Interviewer: The binder covers a patch of helix and loops on a tRNA (guanine-N(7)-)-methyltransferase from Eubacteriales.

The target is: MRMRTKKNLIPRLERVSHLICSKPEERKGKWASGRPLHLEIGCGKGDFISELAERNPDIQYVALEVVKEAAVMALEKVDEKKLANVIFILEDAKNISEYFDKGEVDRIYLNFSDPWPKKKKSKRRLTHPDFLKVYKEILNEDGEIHQKTDNLDFFEFSLESYKEMDYTLYETTYDLHSTDFRGNIMTEYEKRFVAEGKPICRVVAKLK

The starting 80-residue minibinder is: SSNLTEEEKEAIRELMEEFREEFRAFMEELREAFKKLKDEIKSMGGEEGAMKFARLAYIARSAIYAIVKDFLEELQDLIE

Predicted starting complex, target first:
Amino acid sequence: MRMRTKKNLIPRLERVSHLICSKPEERKGKWASGRPLHLEIGCGKGDFISELAERNPDIQYVALEVVKEAAVMALEKVDEKKLANVIFILEDAKNISEYFDKGEVDRIYLNFSDPWPKKKKSKRRLTHPDFLKVYKEILNEDGEIHQKTDNLDFFEFSLESYKEMDYTLYETTYDLHSTDFRGNIMTEYEKRFVAEGKPICRVVAKLK
Amino acid sequence: SSNLTEEEKEAIRELMEEFREEFRAFMEELREAFKKLKDEIKSMGGEEGAMKFARLAYIARSAIYAIVKDFLEELQDLIE
Repeated sequence: MRMRTKKNLIPRLERVSHLICSKPEERKGKWASGRPLHLEIGCGKGDFISELAERNPDIQYVALEVVKEAAVMALEKVDEKKLANVIFILEDAKNISEYFDKGEVDRIYLNFSDPWPKKKKSKRRLTHPDFLKVYKEILNEDGEIHQKTDNLDFFEFSLESYKEMDYTLYETTYDLHSTDFRGNIMTEYEKRFVAEGKPICRVVAKLK
Repeated sequence: SSNLTEEEKEAIRELMEEFREEFRAFMEELREAFKKLKDEIKSMGGEEGAMKFARLAYIARSAIYAIVKDFLEELQDLIE
């Protein structure tokens, strides 16, 4: 039996509603008030964004996620930590250009996004050229996309998509934890994956 | 579409039934939330009440979108 009902979803969201931007299209151009603006598309349970925001109080973070249990857990985690620099948009990533001005975003994080392994579903991948085109619109000219994934086929697809869309690639690795990179923030998922000896792929894509 | 097996047809029927129950349960929860908000608005300022109403409406729309999207994607997976 399929158990898809999300009991008590509304009361839980109401309790954390101060973290939700209900009119994101009206906040366009006004997210950061002069601070750097970083976006995480698909924030999962919020391990990454909550840790990142806690370490970087001078950066404004926006998390974009559709309503689901993981998003509610992420909101509750940010609320518990009392972080003042994280705002959530409960929207599909396809509409992201409606919420940000041209050049408003300094960095986009794509952490372990769905790989959609079936070829017919490749347009759902957050690194598909259709999405990369939208990211180009909202990223400033020095802006960056930081991607991590545990899926090799998806990583190769992403590298090809970045190149097709004229992004320049930096810091490409097929085994993040074998490098001397020191800025990584591990999620609970990533910690378990690495403990099993499984490699993590990472890349930084820039417009220049 | 016209080539569906009896097993595929049964899976679609089960998916439809699960969706109907999930949607009905959510709409009931939403109705109760708006009822509570209506009572709360009586004791708060007009601007505060309007803001809470807009926020609940946004949450409701976003959740409905997610429920329908999940259903349609699962339906598409069944009919390939």

How do they meet?

Designer: The binder's first helix lies along the target's N-terminal segment. Its second crosses the target's hydrophobic L13, I20 and V67, acidic E91 and D92, and basic K121 and R124. All structures and outcomes here are computed, not measured.

Interviewer: Would R to M at position 55 of the binder help or hurt the interaction?

Designer: Help, by prediction. On the second helix, arginine touches target S17, whereas methionine also reaches I20 and S22. An uncharged, flexible chain probably suits this partly hydrophobic spot. This becomes the working design.

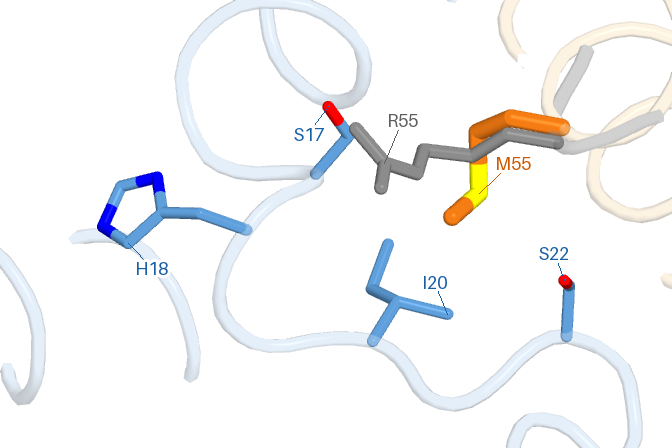
R to M at position 55 near target S17, H18, I20 and S22, with the old side chain gray, the new orange and target residues blue. Each close-up shows one of several predicted models, with close polar atoms joined by dashes; only those that persist from model to model count as bonds in the text.

Interviewer: Suppose Y to K at position 65 and A to M at 66 are introduced. What happens to binding?

Designer: It is predicted to weaken greatly. Tyrosine rests against target V66 and hydrogen-bonds to D92 and K94; lysine trades that for a salt bridge to E91. Binder position 66 touches target V66 either way. Losing the ring may be responsible, but neither mutation is isolated.

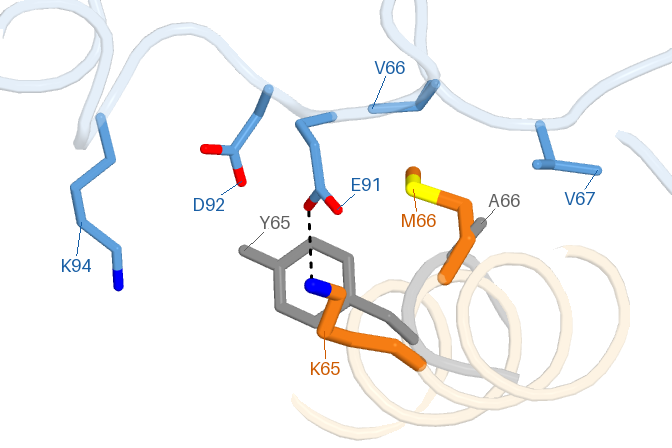
Y to K at position 65 and A to M at 66, near target V66, E91, D92 and K94.

Interviewer: How would you characterise the impact of E to D at position 29 with I to R at 59?

Designer: The modelled bound state is severely destabilised, with no reliable placement for the binder. Glutamate hydrogen-bonds to the backbone of target L9 and I10, and isoleucine leans on L13. Aspartate may fall short, while arginine may bury a charge.

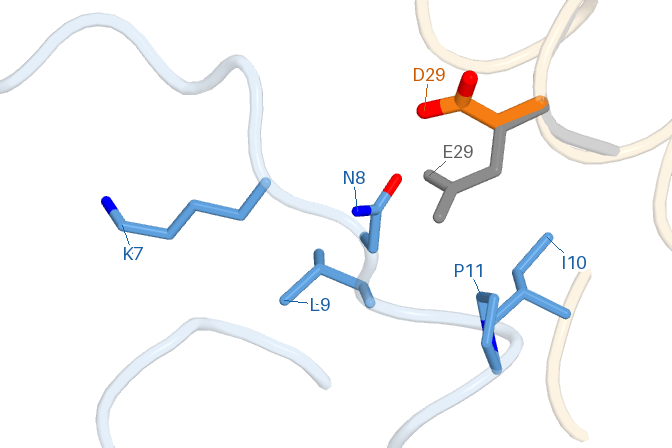
E to D at position 29, overlaid on the earlier pose beside target N8, L9 and I10.

Interviewer: Take F to I at position 19, L to K at 56 and A to V at 66. Is the effect on affinity positive, negative or null?

Designer: Strongly negative, as predicted. Beforehand, position 19 grazes target R2, 56 grazes I10 and E14, and 66 meets V66. The variant cannot be placed with confidence, so the cause stays unclear.

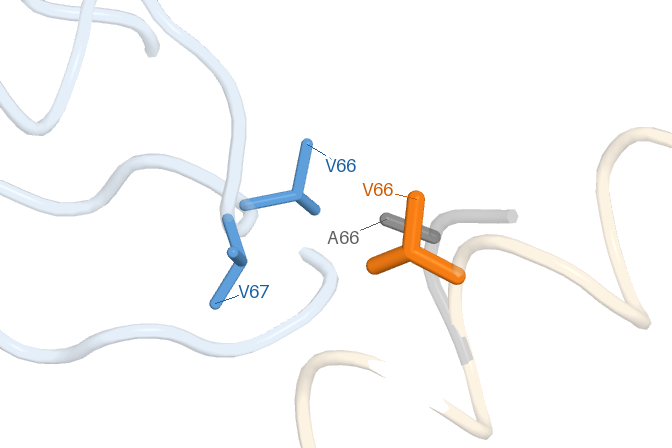
A to V at position 66, near target V66 and V67.

Interviewer: Would F to L at position 19, M to R at 55 and D to E at 77 help or hurt?

Designer: Hurt badly, the prediction says. Leucine has no lasting contact, arginine gives up target I20 and S22, and glutamate keeps the salt bridge to K121 but not R124. Undoing the earlier gain at 55 probably contributes.

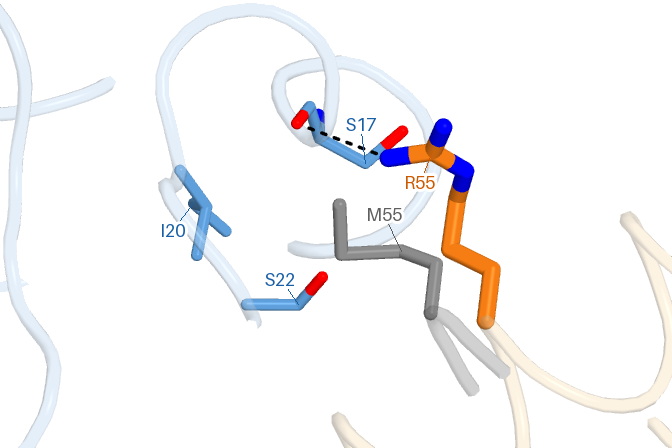
M to R at position 55, near target S17, I20 and S22.

Interviewer: Suppose a trial brings A to L at position 63 and E to D at 73?

Designer: Predicted binding improves. Alanine touches only target V67, while leucine adds L9 and L13, plausibly filling a hydrophobic hollow. Aspartate turns a simple contact with target R124 into a salt bridge. Either could outweigh binder E29's lost hydrogen bonds, and both join the working design.

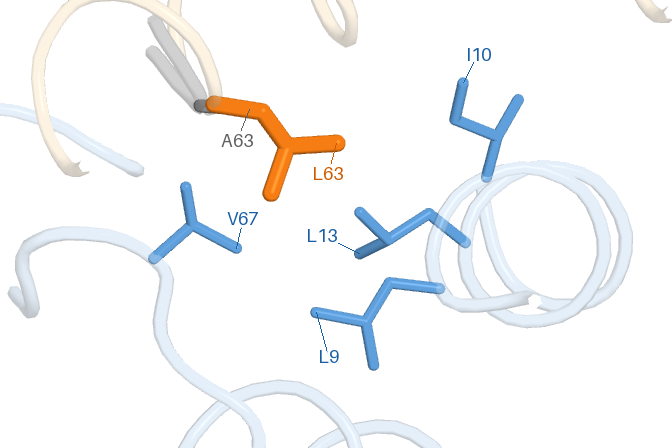
A to L at position 63, near target L9, I10, L13 and V67.

Interviewer: How do R to Y at position 61 and L to F at 63 affect the bound state?

Designer: It is predicted to be destabilised. Arginine's salt bridge to target E91 gives way to a glancing contact. Phenylalanine adds target I10, but binder Y65 no longer nestles against V66 and D92. Lost charge pairing or excess bulk could explain it.

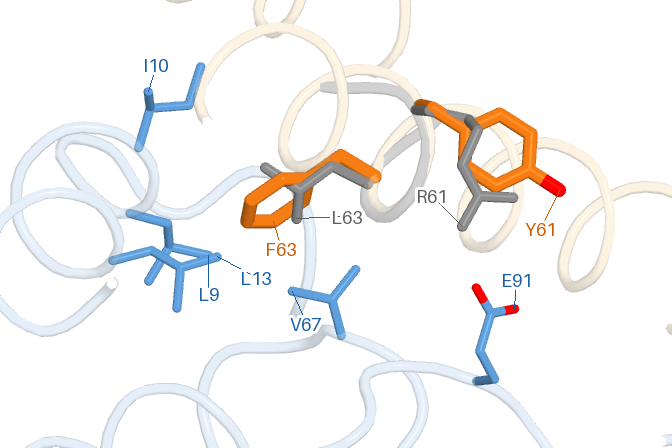
L to F at position 63 and R to Y at 61, near target L9, L13, V67 and E91.

Interviewer: Is M to R at position 55 with D to E at 77 positive, negative or null for affinity?

Designer: Negative, as computed. Both residues at 55 touch target S17 here, and glutamate adds a salt bridge to K118 alongside K121. The contacts don't explain the decline, though it fits the earlier preference for methionine.

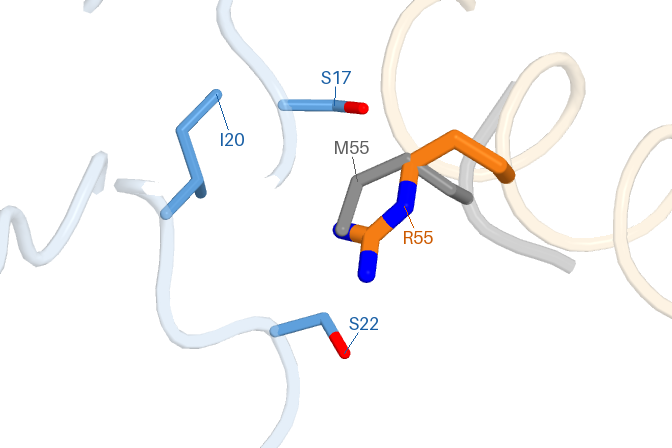
M to R at position 55, beside target S17, I20 and S22.

Interviewer: Would Q to E at position 76 help or hurt?

Designer: Neither, really, in the prediction. A faint contact with target R124 becomes a salt bridge, but such pairs often barely repay the cost of shedding water. Glutamine stays.

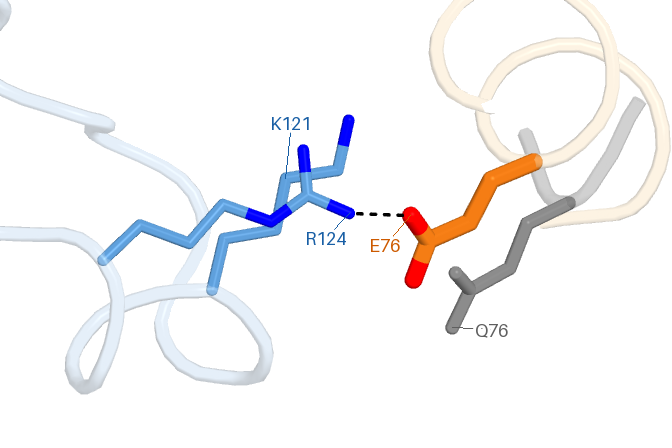
Q to E at position 76, near target K121 and R124.

Interviewer: Suppose L to Y at position 63 comes with D to S at 70?

Designer: Binding is expected to weaken. Tyrosine hydrogen-bonds to target T5 but loses L13, while serine leaves M3 and only brushes R2. A large polar ring may fit the hollow less well than leucine.

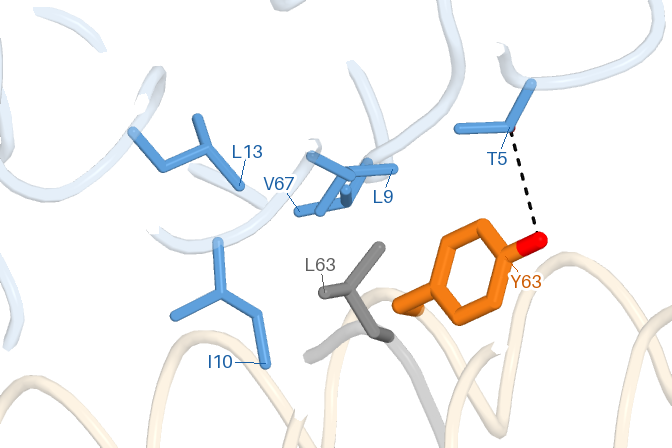
L to Y at position 63, near target T5, L9, L13 and V67.

Interviewer: How would you characterise E to R at position 29, L to I at 30 and A to Y at 66?

Designer: The modelled complex is destabilised. Arginine loses a hydrogen bond to target N8's backbone, and isoleucine retains I10. Tyrosine extends beyond target V67 to V66, K68 and E69, yet binder Y65 loses its hold on V66 and D92. The new ring may displace its neighbour.

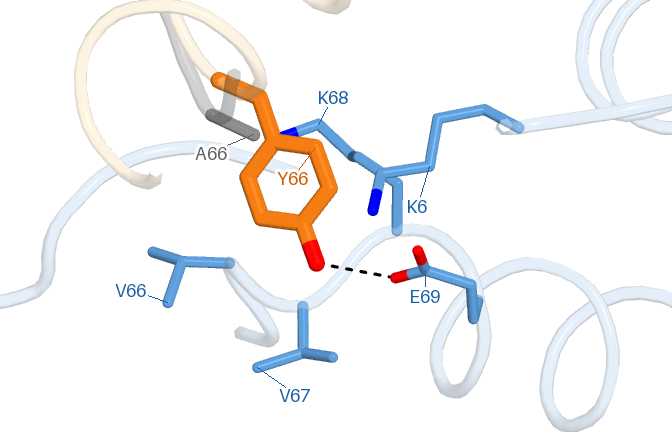
A to Y at position 66, near target V66, V67, K68 and E69.

Interviewer: Is D to S at position 70 alone positive, negative or null?

Designer: Essentially null for predicted affinity, so it isn't kept. Serine still touches target M3 and adds a hydrogen bond to its backbone. That points to tyrosine at 63 as the likely problem in the earlier pair.

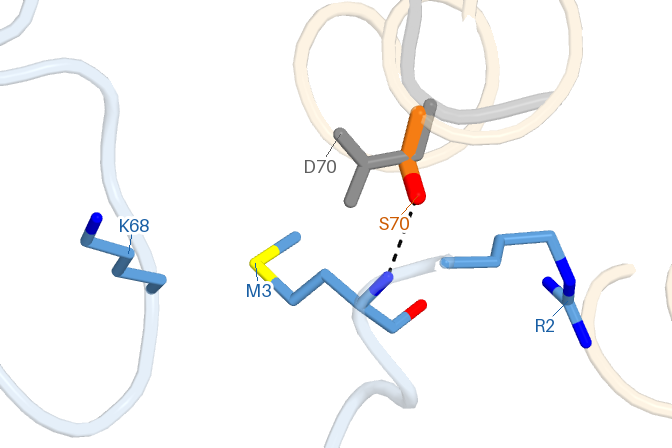
D to S at position 70, near target R2, M3 and K68.

Interviewer: Would D to N at position 77 help or hurt?

Designer: Neither, as modelled. The salt bridge to target K121 becomes a hydrogen bond, suggesting a neutral polar group suffices there. The working design retains aspartate.

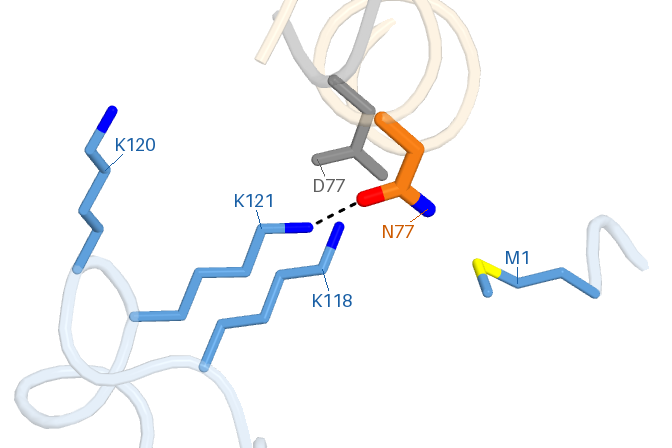
D to N at position 77, near target K118, K120 and K121.

Interviewer: Suppose E to N at position 29, S to A at 62 and K to R at 69 are introduced?

Designer: Binding is predicted to improve. Lysine only skims target D92, whereas arginine's broad charged tip forms a salt bridge to it, and the side chain also meets V66. Asparagine rests on target N8, without glutamate's backbone hydrogen bond or K7 contact. Position 62 stays at the fringe of target V67 and L90. Arginine is a plausible contributor, though not isolated, and all three carry forward.

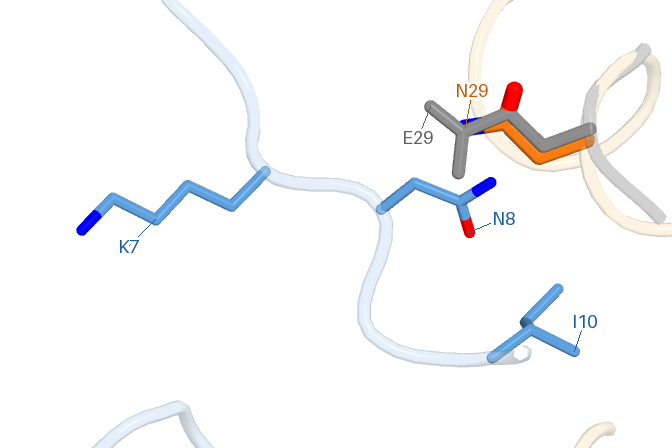
E to N at position 29, near target K7, N8 and I10.

Interviewer: What is the impact of F to H at position 26 on the bound state?

Designer: Its computed stability is about unaltered. Phenylalanine lies against target I10; histidine instead touches K6 and hydrogen-bonds to T5's backbone. Binder L63 swaps target L9 and L13 for I10. Gains and losses may cancel, and phenylalanine stays.

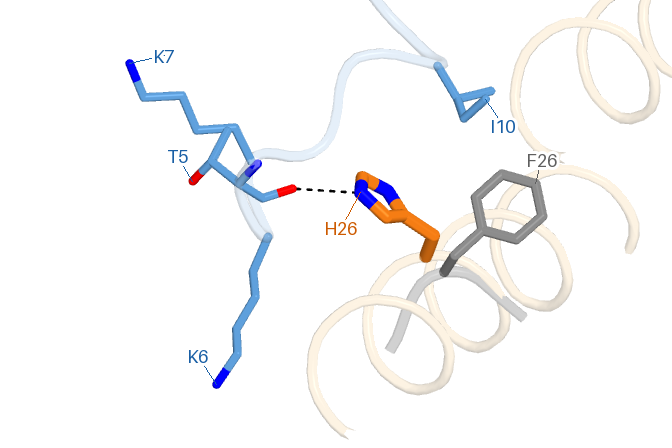
F to H at position 26, near target T5, K6 and I10.

Interviewer: Is E to N at position 21 positive, negative or null for affinity?

Designer: Null, by prediction. Neither side chain at this first-helix position engages the target consistently, and the mutation is not adopted.

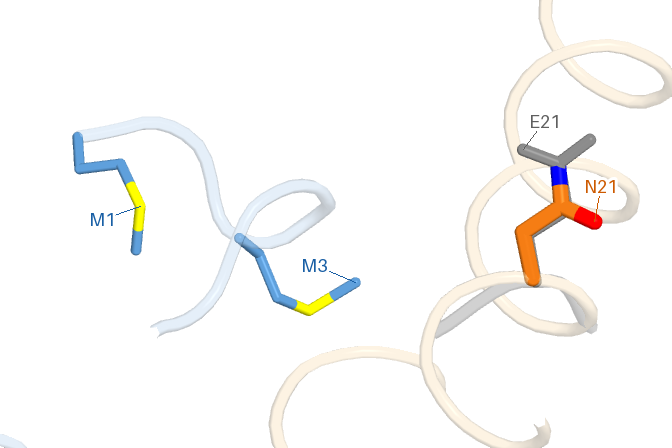
E to N at position 21, with target M1 and M3.

Interviewer: Which design comes out best?

Designer: The one carrying N29, M55, A62, L63, R69 and D73. It is predicted to be far better than the start, with a confidently modelled interface.

Its sequence is: SSNLTEEEKEAIRELMEEFREEFRAFMENLREAFKKLKDEIKSMGGEEGAMKFAMLAYIARALIYAIVRDFLDELQDLIE

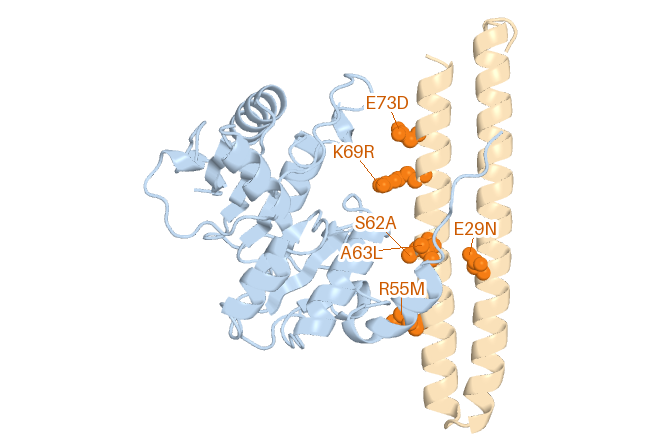
The final complex, with the target pale blue, the binder pale orange and side chains that differ from the start as orange spheres.

Interviewer: What does this target want from a binder?

Designer: The predictions favor a second helix with aliphatic M55, I59 and L63 over the target's L9, L13, I20 and V67, while binder F26 and L30 cover I10. Alongside, tyrosine and arginine pair up: binder Y58 and R61 meet target E91, and Y65 and R69 meet D92. The binder's acidic D73, D77 and E80 face the target's K118, K120, K121 and R124, though asparagine serves at 77 and extra charge at 76 adds little.

They disfavor arginine at 55. Less certainly, because these mutations come in combinations, they argue against a charge at 59, aromatic rings at 63, anything larger than alanine at 66, and replacing R61 or Y65.